User: A histidine sits in a loop beside an arginine on this target, the DUF2188 domain-containing protein from an unclassified Mesorhizobium. How does an antibody Fv meet it?

Target: MKQLQATGTWVLERHGCRIVVNEMPGGDYRYVAKVSLPGETDSIKGKDASEVVQKALMRVEIYGATKL

Starting Fv: VH: QVQLLESGGKLVKPGGSLRLSCAASGFTFSRYHMIWIRQAPGKGLEWISYIRNDGLYKIYADSLMGRFTISRDNAKNSLYLQMNSLRTEDTAVYYCARLKLIINEDGLFVTVLDHWGQGTLVTVSS VL: DIVMTQSPLSLPVTPGEPASISCRSSQSFFELIQVMFLEWYLQKPGQSPQLLIYLASNRFSGVPDRFSGSGSGTDFTLKISRVEAEDAGVYYCMQDLNDKWTFGGGTKVEIK

The predicted pose of the binder on its target:
Amino acid sequence: MKQLQATGTWVLERHGCRIVVNEMPGGDYRYVAKVSLPGETDSIKGKDASEVVQKALMRVEIYGATKL
Amino acid sequence: QVQLLESGGKLVKPGGSLRLSCAASGFTFSRYHMIWIRQAPGKGLEWISYIRNDGLYKIYADSLMGRFTISRDNAKNSLYLQMNSLRTEDTAVYYCARLKLIINEDGLFVTVLDHWGQGTLVTVSS
Amino acid sequence: DIVMTQSPLSLPVTPGEPASISCRSSQSFFELIQVMFLEWYLQKPGQSPQLLIYLASNRFSGVPDRFSGSGSGTDFTLKISRVEAEDAGVYYCMQDLNDKWTFGGGTKVEIK
Repeated sequence: MKQLQATGTWVLERHGCRIVVNEMPGGDYRYVAKVSLPGETDSIKGKDASEVVQKALMRVEIYGATKL
Repeated sequence: QVQLLESGGKLVKPGGSLRLSCAASGFTFSRYHMIWIRQAPGKGLEWISYIRNDGLYKIYADSLMGRFTISRDNAKNSLYLQMNSLRTEDTAVYYCARLKLIINEDGLFVTVLDHWGQGTLVTVSS
Repeated sequence: DIVMTQSPLSLPVTPGEPASISCRSSQSFFELIQVMFLEWYLQKPGQSPQLLIYLASNRFSGVPDRFSGSGSGTDFTLKISRVEAEDAGVYYCMQDLNDKWTFGGGTKVEIK
């Protein structure tokens, strides 16, 4: 069984949604963000941490704005 | 015209309670997250509390936890702040403000405090 | 807890001259992940605060182009290229991070 091992983990909270970013050296992408929204989870991958976090935040901001 | 109008500020004694209201008009209130911010006389701005547009997620500044309660009534386009166990250091102008989603030229999303009410003065004094 | 430190506390300016205001955050999430949740607000005398700059460098709609913001990490600057009388007031930086909103202490800009 092969599993990538994260070397760093960061947690960001926005509008009660949670973004967890893992640094994954040796994978196809350096950074993976897991976005936890009510009723669903999304995953965003990339080589640039800032870009991955910005995309995760965009997902959360759009959800909050359109929820109602 | 987007309008936010705070009310309920008055003189109260230490240990007392007070409920502030913020009436919203000119926009679909139920789509916006809301914030209370206060400003003591001659001092800077201090964030107090946040409430999500659905009213189900609330956060308070750490120093105020347990004394103040934020709420909203989306059917009445109204935001509230219940203040209990008031202290002299709670003397301030209290603002409500809305969080608006905007997109910059690069396509980045952010939520900003684009509109603030005029404020209501709370004075806590013997 | 995050502390936002502004300097100077007071800034007298001759009309038509430039002004520069600094804001420093005591904490940055940006060590690895650069996201600039830094905003600038102006409170004119007797008025409520108004948004000037968001995302450290983006002017809000209707804000004159003499206002510009810059910086990253923990150090941020607001510049006014040519101060006008209507620019008098107290300027606040603010960091919006992890569902907490932290304001700087303010910089009072006075027109001489």

Advisor: That residue, His15, is surrounded by heavy-chain His33, Tyr50, Arg52 and Tyr57, while light-chain Asp96 forms a salt bridge with the target's Arg14. Heavy-chain CDR3 lies along the target's helix, and light-chain CDR1 reaches between helix and strands.

All structures and outcomes here are predictions, with no binding measured. Numbering is sequential along each chain, and residues without a chain label are the target's. Each step is compared with the parent, the best design so far.

User: What does heavy-chain Y50I + light-chain V35Y do?

Advisor: It is predicted to diminish binding sharply, and no reliable complex emerges. Isoleucine cannot make the tyrosine's hydrogen bond to His15, while the light-chain substitution adds bulk near Gln54. Either could be responsible.

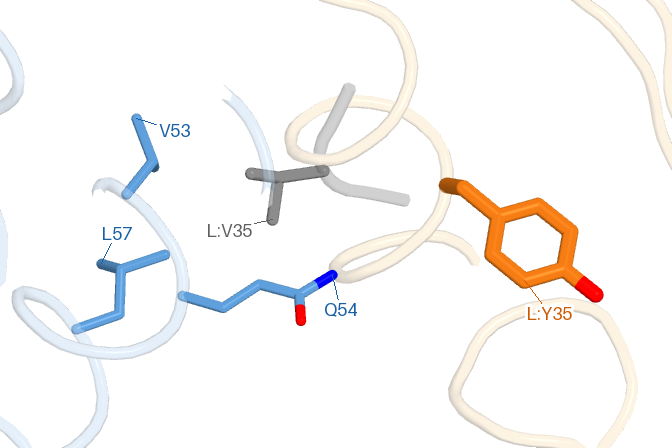
Light-chain V35Y overlaid on the parent's pose near Val53, Gln54 and Leu57, with the old side chain gray, the new one orange and the target blue. These views use one predicted model apiece and draw its polar contacts as dashes; the description keeps to bonds found in a majority of the models.

User: And heavy-chain H33N + Y50R?

Advisor: This ranks lower. The arginine still hydrogen-bonds to His15, but the asparagine gives up packing there and bonds to the Gly64 backbone. The pose shifts, and heavy-chain Arg52 also stops packing against His15.

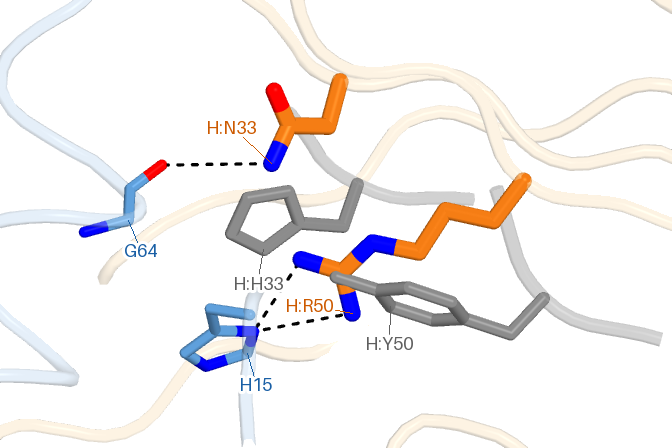
Heavy-chain H33N + Y50R with His15 and Gly64.

User: What about heavy-chain R52H + light-chain D99E?

Advisor: The pair ranks far lower, with no dependable pose. Both original residues hydrogen-bond to the backbone of the His15 loop, so altering their reach may spoil the fit.

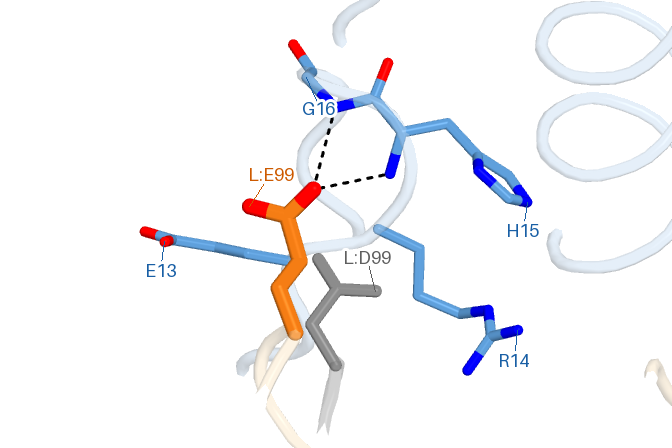
Light-chain D99E beside Glu13, Arg14, His15 and Gly16.

User: How does heavy-chain F109Y + V110T fare?

Advisor: It is predicted to boost binding and becomes the parent. Tyrosine keeps phenylalanine's contacts with Met58, Glu61 and Ile62. Threonine, shaped like valine, brings a hydroxyl near Arg14 and Glu61, which may suit these charged neighbors. Light-chain contacts also rearrange, so the cause is uncertain.

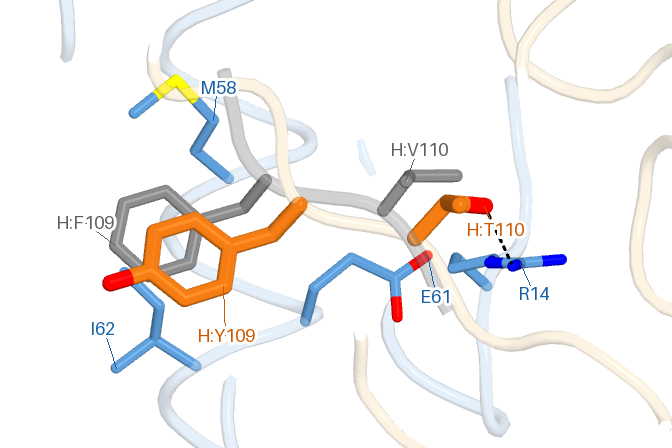
Heavy-chain F109Y + V110T with Arg14, Met58, Glu61 and Ile62.

User: What follows from heavy-chain Y50N + L101I?

Advisor: The design ranks lower. Isoleucine touches Glu61 and Ala65 just as leucine does, but the short asparagine loses the hydrogen bond to His15, making it the likelier cause.

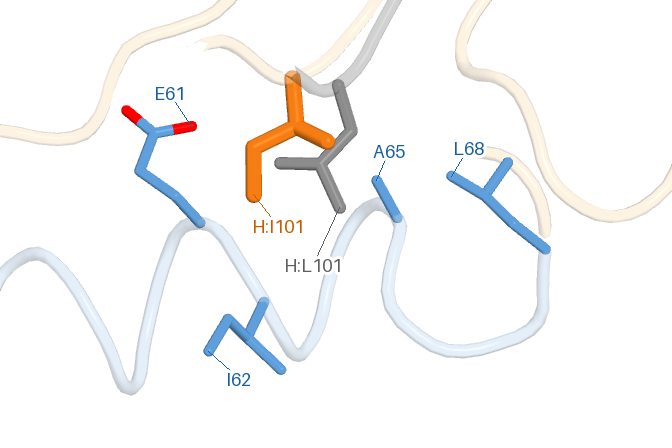
Heavy-chain L101I near Glu61, Ile62, Ala65 and Leu68.

User: And heavy-chain Y57D + light-chain D96N?

Advisor: Predicted binding diminishes greatly, leaving no trustworthy pose. The step removes both a ring resting on His15 and Gly16 and the charge paired with Arg14; their effects cannot be separated.

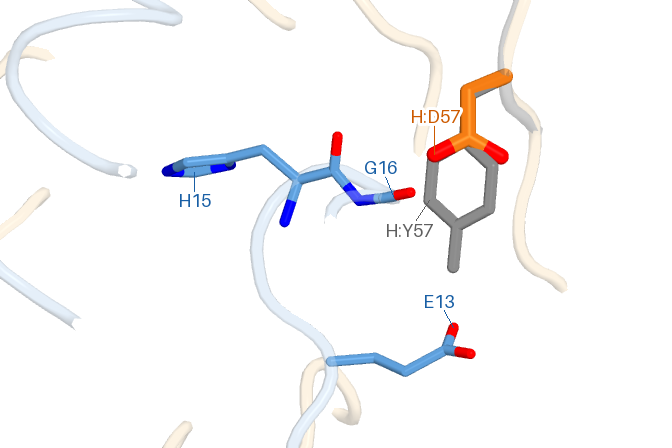
Heavy-chain Y57D overlaid on the parent's pose near Glu13, His15 and Gly16.

User: What happens with heavy-chain T111S + light-chain I33A?

Advisor: It ranks higher, and both substitutions carry forward. Threonine bonds to Arg14 and touches His15, whereas serine hydrogen-bonds to His15 and Glu61. Alanine keeps isoleucine's contact with Val53 but trades Leu12 for Ser50. Light-chain Phe30 now reaches Leu12, and light-chain Leu32 reaches Trp10 and Val21, suggesting that less bulk lets the loop settle onto the hydrophobic strands.

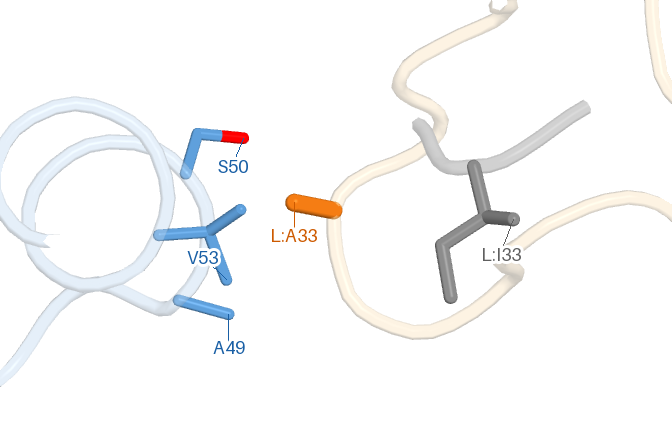
Light-chain I33A near Ala49, Ser50 and Val53, with the old binder overlaid on the new pose.

User: How about heavy-chain D54E + Y109V?

Advisor: The ranking is essentially unchanged, so the parent stays. Glutamate loses a marginal contact with Lys67. Valine keeps Met58 and Glu61 and exchanges Ile62 for Leu57, while heavy-chain Leu101 picks up Ile62. A ring seems optional on this helix face.

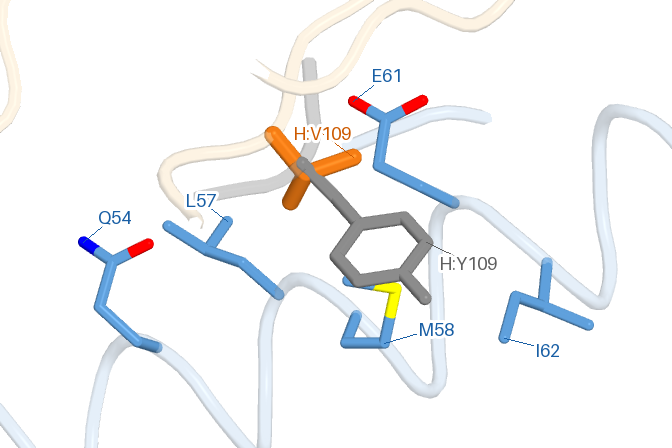
Heavy-chain Y109V with Gln54, Leu57, Met58, Glu61 and Ile62.

User: What does heavy-chain L101P + E105P + D106S + L108T do?

Advisor: Together they are predicted to boost binding, giving a new parent. Heavy-chain Ser106, through its backbone, and Thr108 now hydrogen-bond to Gln54, whose amide suits polar partners; the old residues only touch it. Heavy-chain Pro101 gives up most of leucine's packing, and position 105 has no lasting contact before or after. The prolines may stiffen CDR3, but no substitution is tested alone.

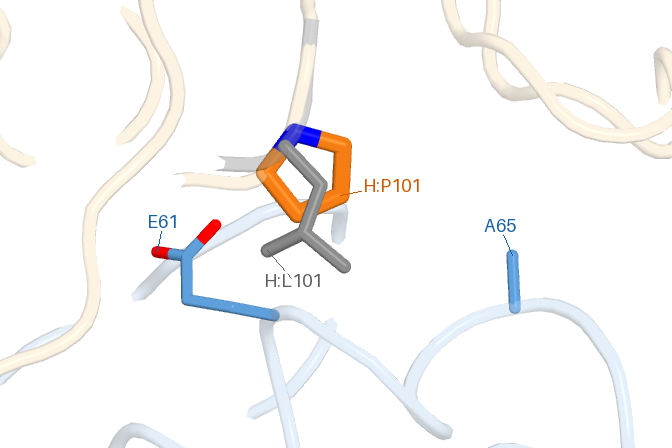
Heavy-chain L101P near Glu61 and Ala65.

User: And heavy-chain S111G + light-chain D99E?

Advisor: This step ranks lower. Glycine lacks serine's hydroxyl, though its backbone bonds to Glu61. Glutamate keeps aspartate's bonds to the His15 loop but brings its charge close to Glu13, probably a repulsion. Heavy-chain Thr110 also loses a hydrogen bond it makes to Arg14 in the parent.

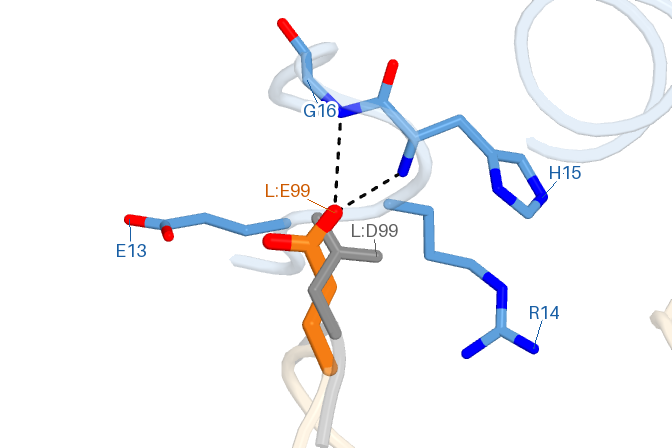
Light-chain D99E with Glu13, Arg14, His15 and Gly16.

User: What about heavy-chain Y57W + light-chain L32G?

Advisor: The pair is predicted to diminish binding. Tryptophan keeps Gly16 but loses His15. Glycine has no side chain to replace leucine's packing against Trp10, Val21 and Val53, and light-chain Phe30 sheds hydrophobic contacts too.

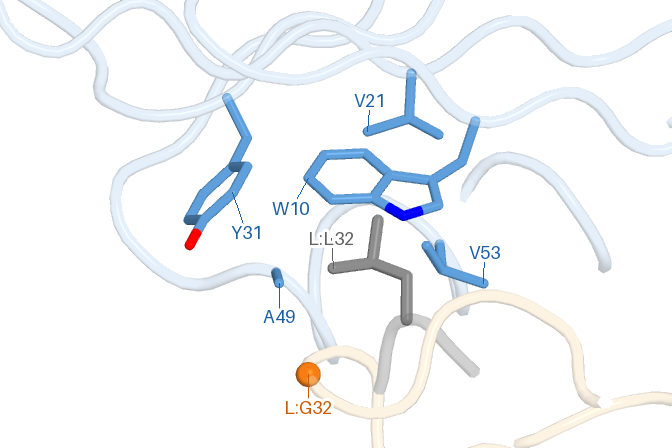
Light-chain L32G with Trp10, Val21, Tyr31, Ala49 and Val53.

User: How does heavy-chain Y50W + light-chain F30E compare?

Advisor: It ranks below the parent. Tryptophan touches His15 without tyrosine's hydrogen bond, and heavy-chain Arg52 and Tyr57 lose hold of that residue. Of phenylalanine's partners, Trp10, Val11, Leu12 and Val53, glutamate keeps only Trp10; a charge probably suits this oily patch poorly.

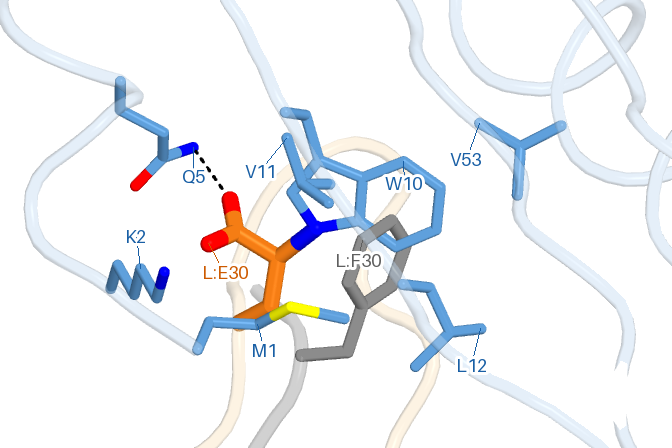
Light-chain F30E near Trp10, Val11, Leu12 and Val53.

User: And heavy-chain H33L + Y57Q?

Advisor: Predicted binding diminishes. Leucine still touches His15, but glutamine replaces ring packing on His15 and Gly16 with a bond to the Gly16 backbone. Heavy-chain Tyr50 and Arg52 lose their hydrogen bonds to His15, suggesting that these residues support one another.

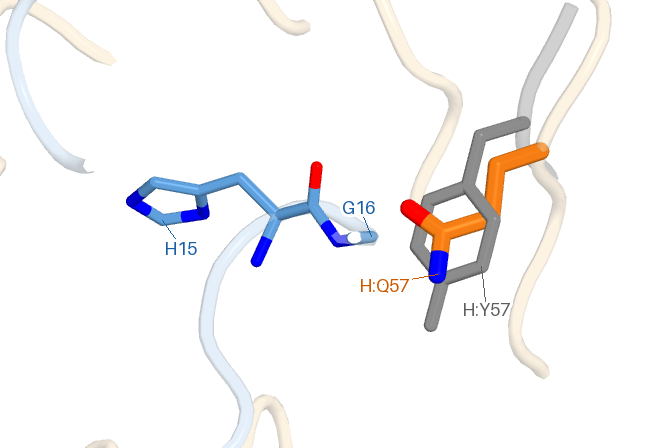
Heavy-chain Y57Q beside His15 and Gly16.

User: What comes of heavy-chain N53S + D54M?

Advisor: The design ranks about level, and the parent is kept. Serine bonds to the Gly64 backbone and methionine rests on Leu68, where the originals make little contact. These additions at the target's tail bring no evident gain.

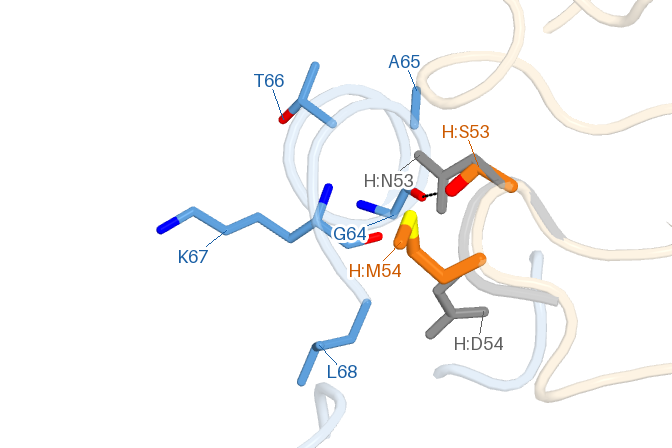
Heavy-chain N53S + D54M along the target from Gly64 to Leu68.

User: What about heavy-chain T110R + light-chain F37T?

Advisor: This is predicted to diminish binding steeply. Arginine replaces a hydrogen bond to Arg14 with a nearby like charge, and the small threonine loses phenylalanine's contacts with Leu12, Arg14 and Leu57. Both heavy-chain CDR3 bonds to Gln54 vanish as well.

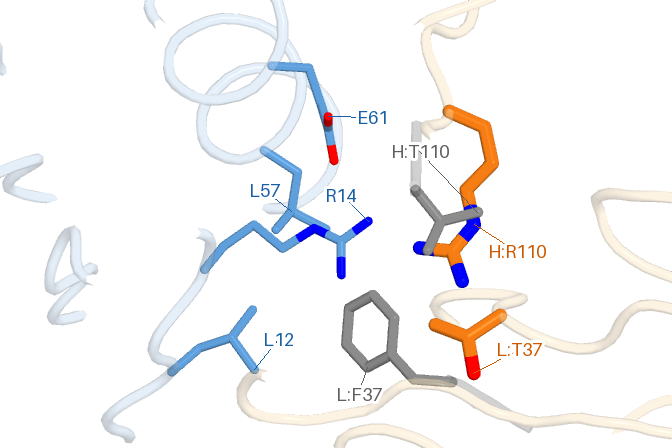
Light-chain F37T + heavy-chain T110R with Leu12, Arg14, Leu57 and Glu61.

User: And heavy-chain H33A + T108Q?

Advisor: It ranks lower. Alanine no longer reaches His15, and glutamine touches Gln54 without threonine's hydrogen bond. Heavy-chain Tyr109 gains a backbone bond to Gln54, but heavy-chain Ser106 and Thr110 lose their bonds to Gln54 and Arg14, respectively.

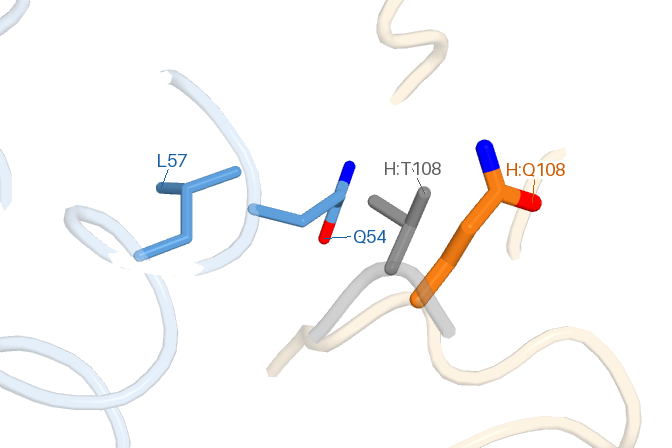
Heavy-chain T108Q near Gln54 and Leu57.

User: How does heavy-chain N53H + light-chain D96S fare?

Advisor: Predicted binding holds about steady, so neither is adopted. Histidine rests on Gly64, where asparagine only grazes nearby residues. Serine loses the salt bridge to Arg14 but bonds to it through the backbone, so that charge pair appears replaceable here.

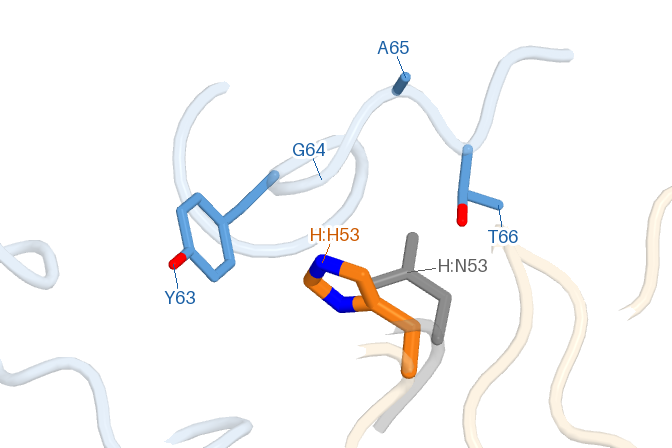
Heavy-chain N53H near Tyr63, Gly64, Ala65 and Thr66.

User: What does light-chain F37R + N98D do?

Advisor: It ranks far lower. Arginine keeps Leu57 and pairs with Glu61, but loses phenylalanine's packing on Leu12 and Arg14 and puts a positive charge beside the latter. Aspartate loses asparagine's bond to the Glu13 backbone. The heavy-chain bonds to Gln54 disappear too, and a new salt bridge from light-chain Asp99 to Arg14 does not compensate.

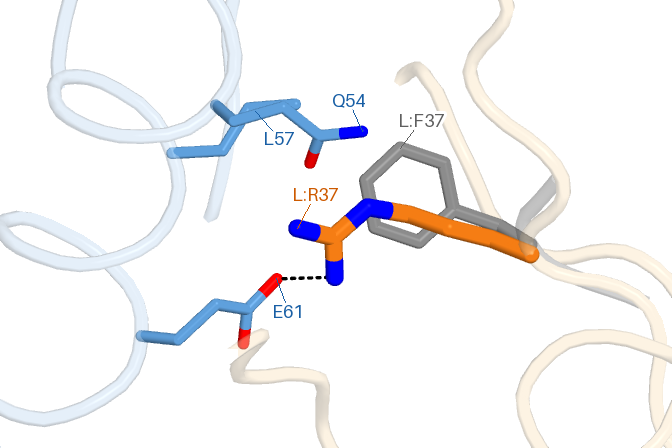
Light-chain F37R near Gln54, Leu57 and Glu61, with the old binder overlaid on the new pose.

User: Which design is best overall?

Advisor: The one carrying heavy-chain L101P + E105P + D106S + L108T + F109Y + V110T + T111S and light-chain I33A. It ranks far higher than the start, with a confidently predicted interface.

Final Fv: VH: QVQLLESGGKLVKPGGSLRLSCAASGFTFSRYHMIWIRQAPGKGLEWISYIRNDGLYKIYADSLMGRFTISRDNAKNSLYLQMNSLRTEDTAVYYCARLKPIINPSGTYTSVLDHWGQGTLVTVSS VL: DIVMTQSPLSLPVTPGEPASISCRSSQSFFELAQVMFLEWYLQKPGQSPQLLIYLASNRFSGVPDRFSGSGSGTDFTLKISRVEAEDAGVYYCMQDLNDKWTFGGGTKVEIK

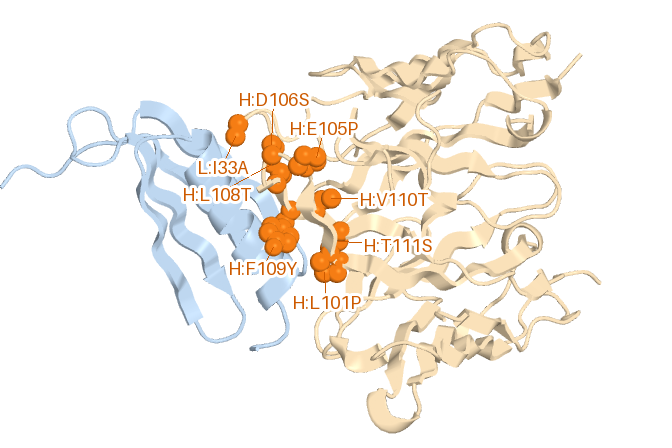
The final complex, with the target pale blue, the binder pale orange and side chains that differ from the start as orange spheres.

User: What does this target want from a binder?

Advisor: With substitutions always combined, individual preferences are inferences. Around His15, the predictions favor keeping the rings of heavy-chain His33, Tyr50 and Tyr57, with hydrogen bonds from heavy-chain Tyr50 and Arg52 and light-chain Asn98 and Asp99 securing that stretch of the target.

In heavy-chain CDR3, they favor small polar residues at 106, 108, 110 and 111, bonding to Gln54, Arg14 and Glu61, and a hydrophobic side chain at 109 against the helix. The patch around Trp10, Leu12, Val53 and Leu57 suits hydrophobic light-chain Phe30, Leu32 and Phe37, with a small residue at light-chain 33.

Heavy-chain 53 and 54 and light-chain 96 appear more tolerant. The predictions argue against positive charge beside Arg14, a longer acid near Glu13, and shrinking or charging the side chains that cover the hydrophobic patch.